Client: The target is a plasmid maintenance system killer protein from Pseudomonadota: MIISTRGKLAAGAIQDRYGKRFPSDLIKRTRAMLSALDAAVVLEDLRFPPGNHLEALSGNRAGQHSVRLNGQWRICFIWTDQGPAEVEIIDYH

The starting binder, a nanobody, is: QLQLVESGGGLVQAGGSMRLSCAASRNIDDSVVGWHRQAPGKQRELVAKIFDDRPASADSVKGRFTISRDNTKNTVYLQMNSLKVEDTAVYYCAAFEPRGFKRYWGQGTQVTVSS

Folding the sequences together gives this model.
Amino acid sequence: MIISTRGKLAAGAIQDRYGKRFPSDLIKRTRAMLSALDAAVVLEDLRFPPGNHLEALSGNRAGQHSVRLNGQWRICFIWTDQGPAEVEIIDYH
Amino acid sequence: QLQLVESGGGLVQAGGSMRLSCAASRNIDDSVVGWHRQAPGKQRELVAKIFDDRPASADSVKGRFTISRDNTKNTVYLQMNSLKVEDTAVYYCAAFEPRGFKRYWGQGTQVTVSS
Repeated sequence: MIISTRGKLAAGAIQDRYGKRFPSDLIKRTRAMLSALDAAVVLEDLRFPPGNHLEALSGNRAGQHSVRLNGQWRICFIWTDQGPAEVEIIDYH
Repeated sequence: QLQLVESGGGLVQAGGSMRLSCAASRNIDDSVVGWHRQAPGKQRELVAKIFDDRPASADSVKGRFTISRDNTKNTVYLQMNSLKVEDTAVYYCAAFEPRGFKRYWGQGTQVTVSS
């Protein structure tokens, strides 16, 4: 289960709230991905389907992982034994 | 609606074992089910979870606590071995339905580990 969020987009999205700044064409995929994050028991659960593009991040985001919403947008998070933490929806272009 | 009822808590000596049960009021096969605990003055923490018969335990209890489920009885168990005084807490059963974003909690059962 998701234990914390970062930023307004993720805080809204986990309550099924999407403001006008949220890309409307991503809402369905965002719901599905947040549901998968909540259901994940181990990090490897998120590797399927392969279109998730589960990726360990580096640099100033070392210790985080991401899954893709589309070619530009991602969900970033820290995987913990308590659940996904600091879940953040970002424009990664 | 989903009701969760914990049982099996009580007093146990350090090094002992205890098994907690969580009975669900309906089928929970599609839910993530977990055991959480809260010691006095501390935040509630996850100790173990199970989904689709794949269990995981938190680092603080790994190798000592095992979560399991009996789908025929809509019941989830926490087997606690090698108990320590620091395991003293109220233990809560929780279920999460991912599609509905719903979380359900039991009332909690006290576990007290004495030295």

Where do they meet?

Consultant: Numbering runs sequentially along each chain, without an antibody scheme. The site centres on the target's helical residues Leu34, Ser35, Asp38 and Ala39, which, along with its Met1, face the binder's CDR3 loop. CDR2 lies by target Ala40, Val41 and Asp45, while the framework reaches target Asp81 and Gln82. All structures and binding changes here are computed predictions, not measurements.

Client: What happens with A56V and R103I together in the binder?

Consultant: Ala56 in CDR2 only grazes target Val41, while Arg103 in CDR3 rests against target Met1 and forms a salt bridge with Asp38. The predicted effect is strongly negative, and no reliable binding arrangement emerges. Losing the charge pair is a plausible cause, but the two mutations cannot be separated.

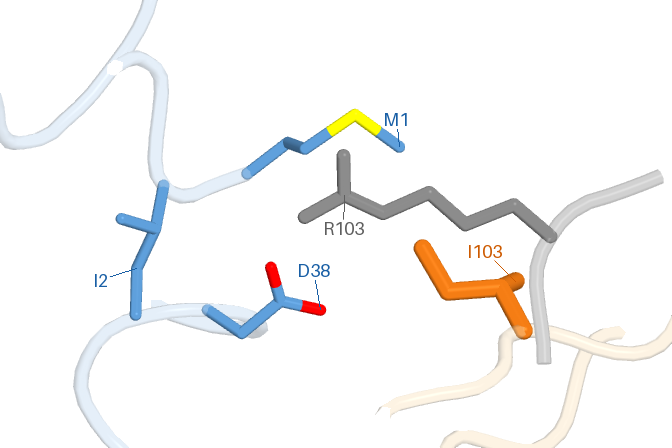
R103I near target Met1 and Asp38, with the old side chain gray, the new one orange and target residues blue. Here and below, any dashes link polar atoms that lie close in one sampled model; the description keeps to bonds found in a majority of the models.

Client: What about F101I?

Consultant: Phe101 in CDR3 lies against target Leu34. Computed binding goes down sharply, leaving the binder's placement uncertain. Isoleucine is also hydrophobic, so the ring's reach or flat shape probably matters here.

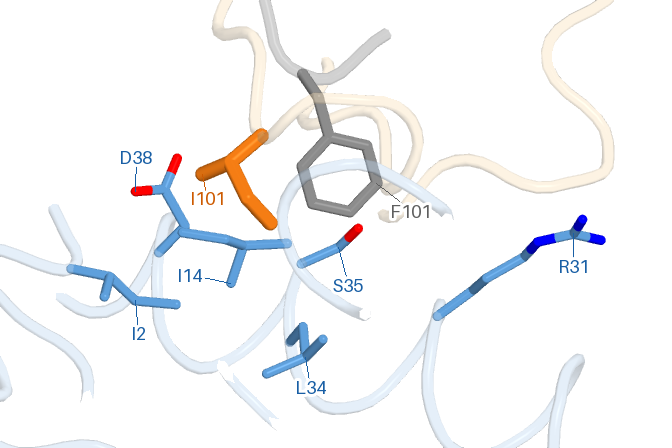
F101I with target residues including Ile14, Leu34, Ser35 and Asp38.

Client: How does R54Y with F96Y fare?

Consultant: Arg54 in CDR2 makes a salt bridge to target Asp45, and Phe96 in CDR3 contacts target Met1 and Asp38. This variant is expected to be a much weaker binder, with no dependable complex. Tyrosine cannot supply arginine's charge, though the added hydroxyl at position 96 could also contribute.

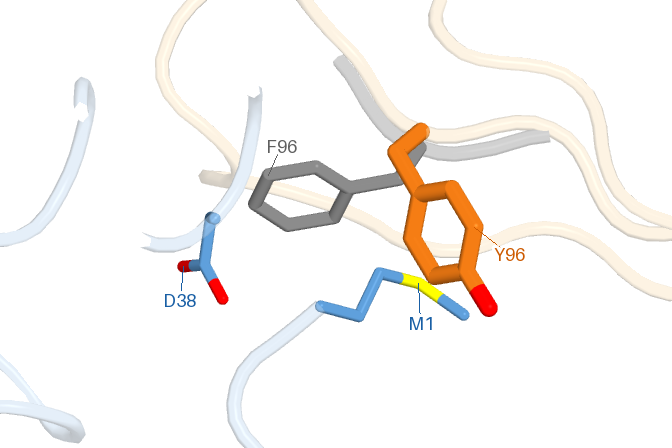
F96Y laid onto the earlier design's pose, beside target Met1 and Asp38.

Client: And F96I alone?

Consultant: It replaces the ring that meets target Met1 and Asp38. The variant is predicted to bind far worse than the start and has no settled position on the target. A branched side chain may fit poorly in this particular design, but there are no trustworthy contacts to confirm that.

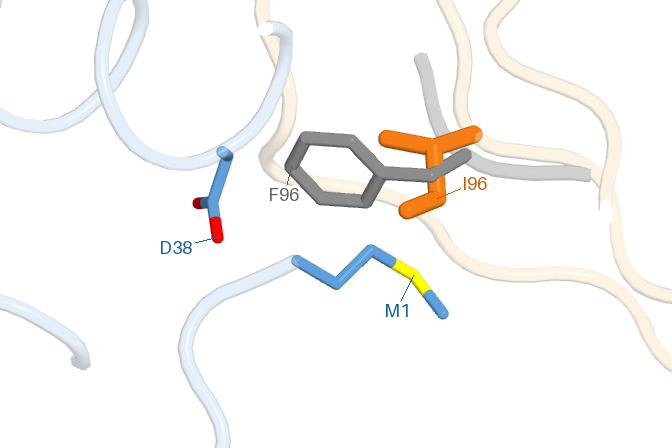
F96I overlaid on the earlier design's pose, with target Met1 and Asp38.

Client: What does R99T do?

Consultant: Arg99 in CDR3 just brushes target Ser35. The mutation is predicted to be neutral, so the starting design remains the baseline. Thr99 makes the same marginal contact, and binder Phe101 gains one with target Asp38. The arginine apparently contributes little to the interface.

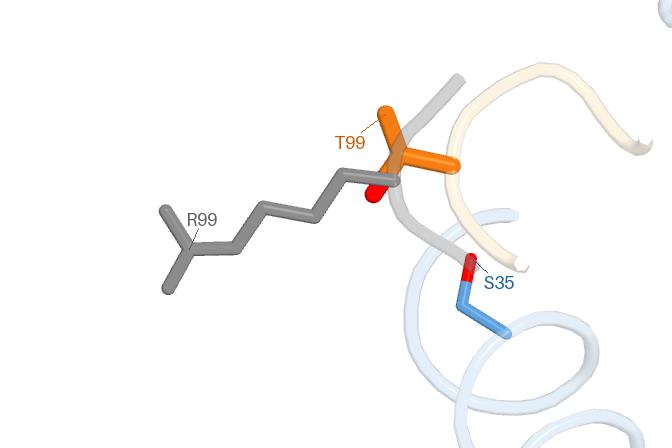
R99T beside target Ser35.

Client: Suppose the mutation is R54E.

Consultant: That reverses the charge of the residue paired with target Asp45. It is predicted to be highly deleterious, and the binder cannot be placed with confidence. The likely reason is that an attraction becomes a repulsion between carboxylates.

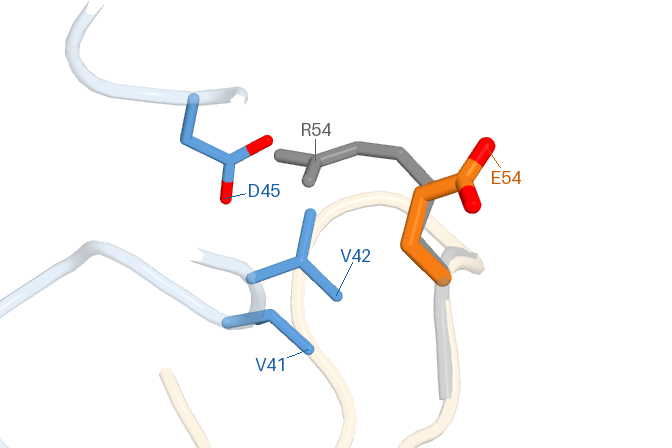
R54E laid onto the earlier design's pose, near target Val41, Val42 and Asp45.

Client: What about P55T, one residue along?

Consultant: Pro55 in CDR2 has only a glancing contact with target Val41. Computed binding goes up, and P55T enters the baseline. Thr55 itself hardly reaches target Val41 and Val42, but binder Arg54 now settles against Val41 and Asp45. Binder Phe96 trades target Met1 for Ala39, while binder Phe51 and Pro98 lose packing against target Ala39 and Ser35, respectively. Removing proline's backbone constraint may let the loop seat Arg54 more closely.

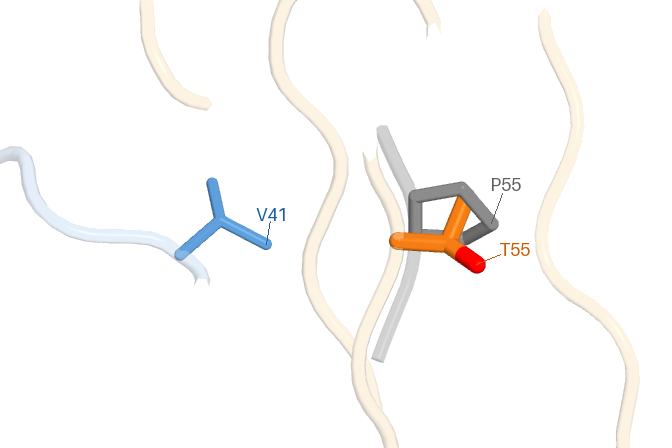
P55T next to target Val41.

Client: How does F96I behave on this baseline?

Consultant: Here Phe96 lies against target Asp38 and Ala39. The predicted effect is neutral, and the mutation is not kept. Ile96 touches target Met1 instead, as does binder Trp105. Binder Val32 and Phe101 pick up target Val41 and Asp38, respectively, while Arg54 loses its packing against target Asp45. The same mutation is very costly without P55T, so tolerance seems to depend on how the rest of the binder sits.

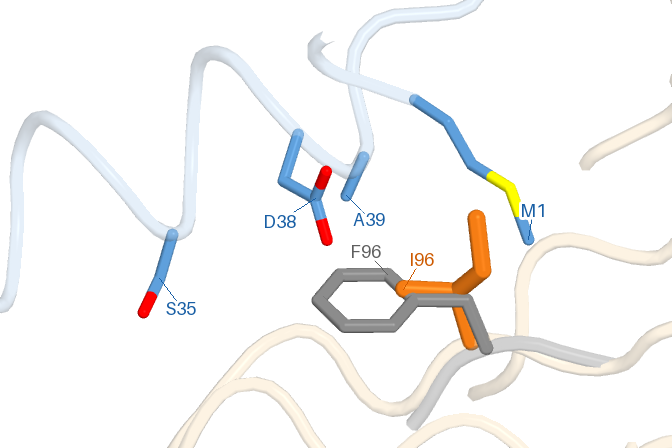
F96I among target Met1, Ser35, Asp38 and Ala39.

Client: What is the prediction for A58D?

Consultant: Ala58 in CDR2 sits at the edge of contact with target Asp81 and Gln82. The variant is predicted to bind much worse, with no credible bound arrangement. An extra acid near target Asp81, already close to binder Asp59, could be repelled, or the side chain may simply be too large.

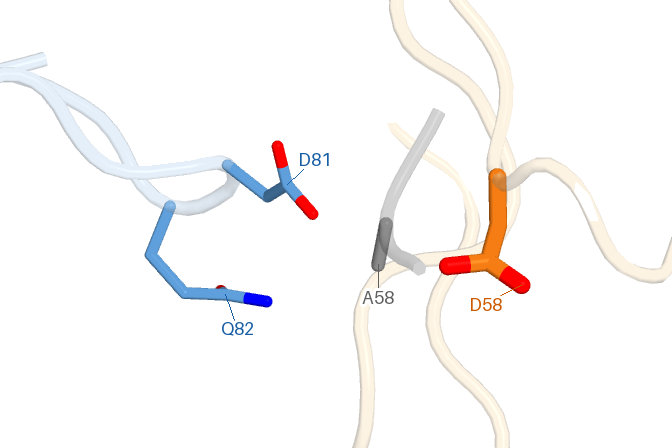
A58D beside target Asp81 and Gln82.

Client: And P98F, in CDR3?

Consultant: Pro98 rests on target Ala39, and its backbone hydrogen-bonds to target Ser35. Computed binding stays about level, so the baseline stands. The binder shifts, however, bringing Phe98 against target Ala36, Ala40 and Asp45. Binder Lys49 gains hydrogen bonds to the backbone of target Asp38 and Ala39, while binder Leu46 lets go of target Gln82. Gains and losses appear to cancel.

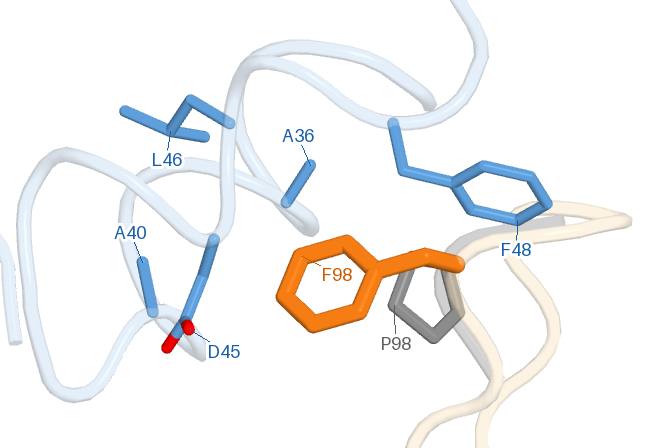
P98F with the old binder laid onto the new pose, near target Ala36, Ala40 and Asp45.

Client: What does A58R give?

Consultant: It puts a long, positive side chain where alanine skims target Asp81 and Gln82. The predicted effect is strongly negative, and the complex is no longer well defined. Since both charges fare badly here, limited room is a more likely explanation than charge alone.

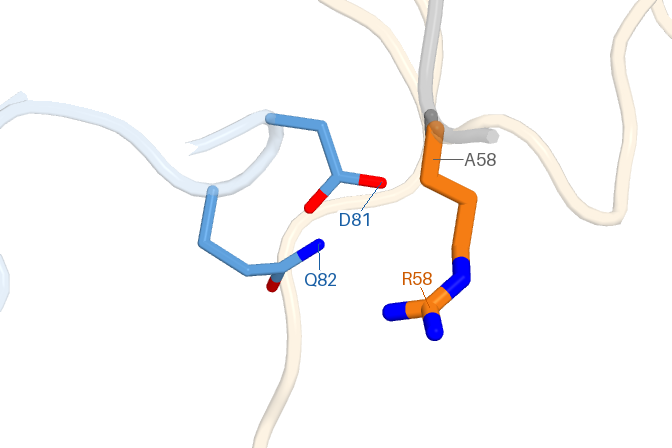
A58R beside target Asp81 and Gln82.

Client: How about F96N?

Consultant: A small amide replaces the ring lying on target Asp38 and Ala39. This variant is expected to be a weaker binder. Asn96 touches target Met1 and hydrogen-bonds to Asp38, which binder Phe101 also reaches, but binder Pro98 loses target Ala39. The new hydrogen bond may not repay the lost packing and the cost of taking a polar group out of water.

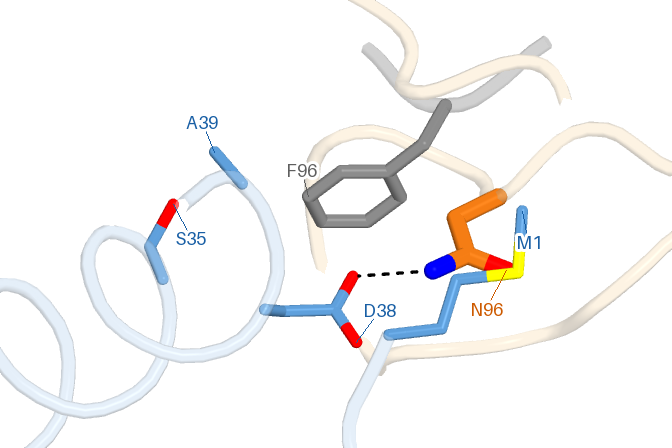
F96N among target Met1, Ser35, Asp38 and Ala39.

Client: What happens with R54H?

Consultant: In the baseline, Arg54 lies along target Val41 and Asp45 and forms a salt bridge with the latter. Computed binding goes down steeply, with no reliable placement. Histidine is shorter and mostly uncharged at neutral pH, so it probably cannot maintain that bridge.

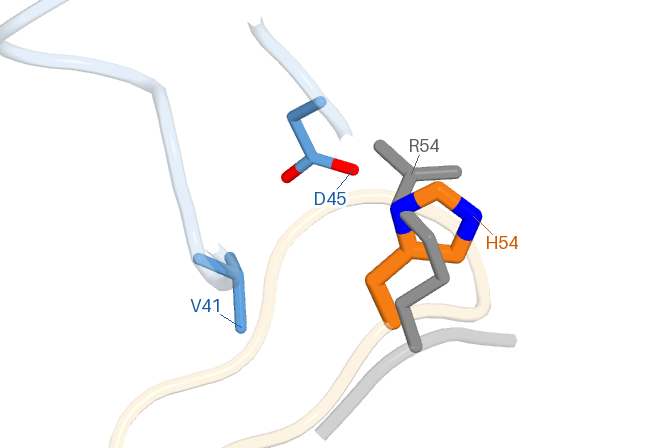
R54H near target Val41 and Asp45.

Client: What about combining R99T with R103Y?

Consultant: Arg99 scarcely meets target Ser35, whereas Arg103 contacts target Met1 and pairs with the charge of Asp38. The combination is predicted to be beneficial, and both mutations join the baseline. Thr99 has no consistent target contact. Tyr103 lies against target Met1 and Asp38 and hydrogen-bonds to Asp38, while binder Trp105 also gains Met1. Tyrosine plausibly adds a packing surface while keeping a polar partner for the acid. R99T being neutral alone points toward R103Y, although that comparison comes from an earlier baseline.

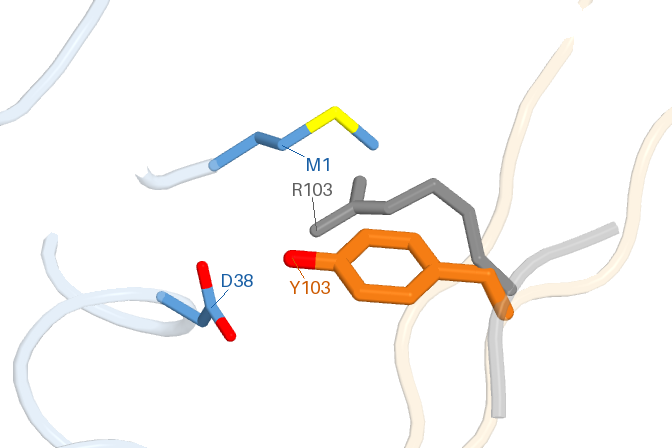
R103Y with target Met1 and Asp38.

Client: And F96K on top of those?

Consultant: Phe96 now contacts target Ser35, Asp38 and Ala39. The variant is predicted to bind better and becomes the baseline. Lys96 retains the packing against Asp38 and Ala39, adding a salt bridge to Asp38 and a hydrogen bond to Ser35. Binder Tyr103 gains a hydrogen bond to the backbone of target Asp38, though binder Pro98 loses its hold on Ser35 and Ala39. Lysine probably suits this spot because its carbon chain covers the helix while its charged tip meets the acid, a combination asparagine lacks.

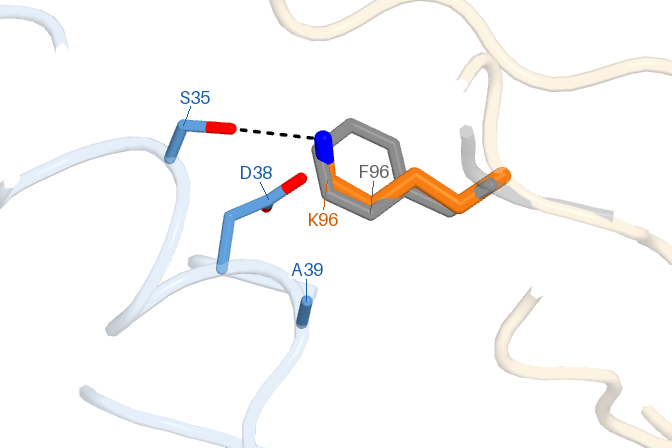
F96K beside target Ser35, Asp38 and Ala39.

Client: How does R54Y with F101V compare?

Consultant: Arg54 holds its salt bridge to target Asp45, and Phe101 now nestles among target Ile14, Leu34, Ser35 and Asp38. The pair is predicted to be severely deleterious, yielding no convincing complex, and is dropped. Losing either the charge or the large ring could explain it, since single mutations at both positions are costly.

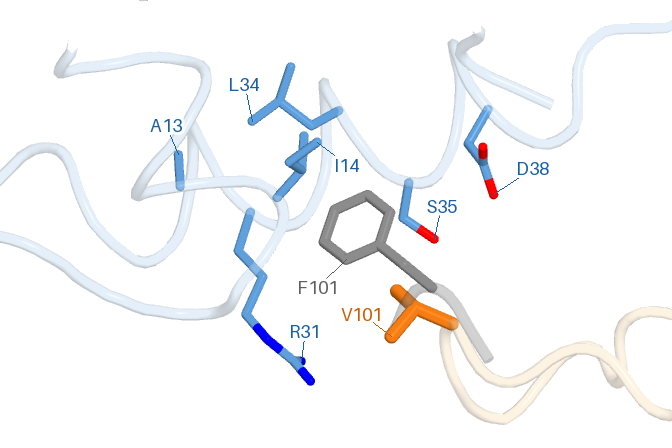
F101V laid onto the earlier design's pose, with target residues including Ile14, Leu34, Ser35 and Asp38.

Client: What about R54I with K96F?

Consultant: These replace the arginine paired with target Asp45 and the lysine that engages target Ser35, Asp38 and Ala39. The variant is expected to be a far weaker binder, with no trustworthy placement, so the baseline is unchanged. Neither new side chain can form a salt bridge. Because earlier baselines accommodate Phe96, R54I is the likelier main cause, though it is not tested alone.

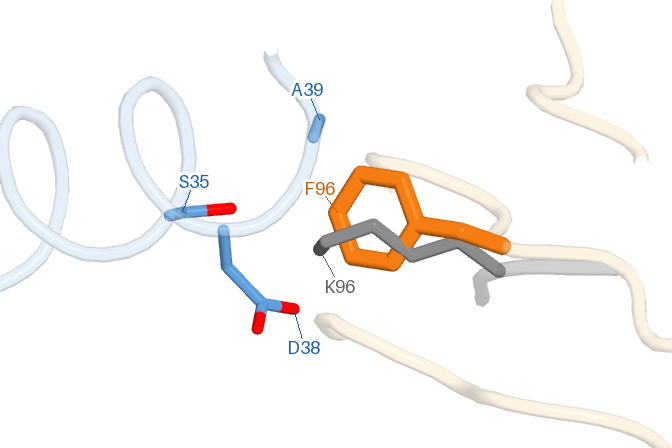
K96F laid onto the earlier design's pose, near target Ser35, Asp38 and Ala39.

Client: Which design comes out best overall?

Consultant: The one carrying P55T, F96K, R99T and R103Y. It has a confidently modelled interface and is predicted to bind far better than the start. Its sequence is: QLQLVESGGGLVQAGGSMRLSCAASRNIDDSVVGWHRQAPGKQRELVAKIFDDRTASADSVKGRFTISRDNTKNTVYLQMNSLKVEDTAVYYCAAKEPTGFKYYWGQGTQVTVSS

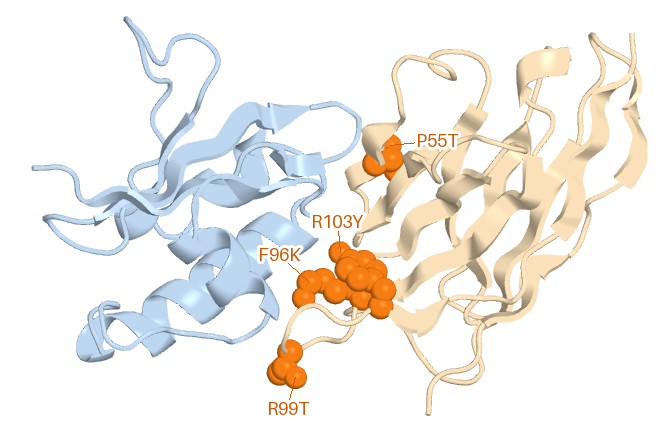
The whole final complex, with the target pale blue, the binder pale orange and side chains that differ from the start as orange spheres.

Client: So what does this target want from a binder?

Consultant: The predictions favor partners for the target's Asp45 and Asp38 that combine polar bonding with packing. For Asp45, that means arginine at binder position 54, with threonine preferred to proline beside it at 55. For Asp38, it means a long, positive lysine at 96 and a hydrogen-bonding tyrosine at 103. They also favor an aromatic ring at binder position 101, against target Ile14 and Leu34.

Around that core, binder His36, Tyr103 and Trp105 cover target Met1, binder Lys49 and Ala56 meet target Val41, and binder Leu46 and Asp59 make backbone hydrogen bonds to target Gln82 and Asp81. Binder positions 98 and 99 appear more tolerant. The predictions argue against replacing Arg54, shrinking Phe101, placing a short amide at 96, or swapping the small Ala58 for a larger residue of either charge.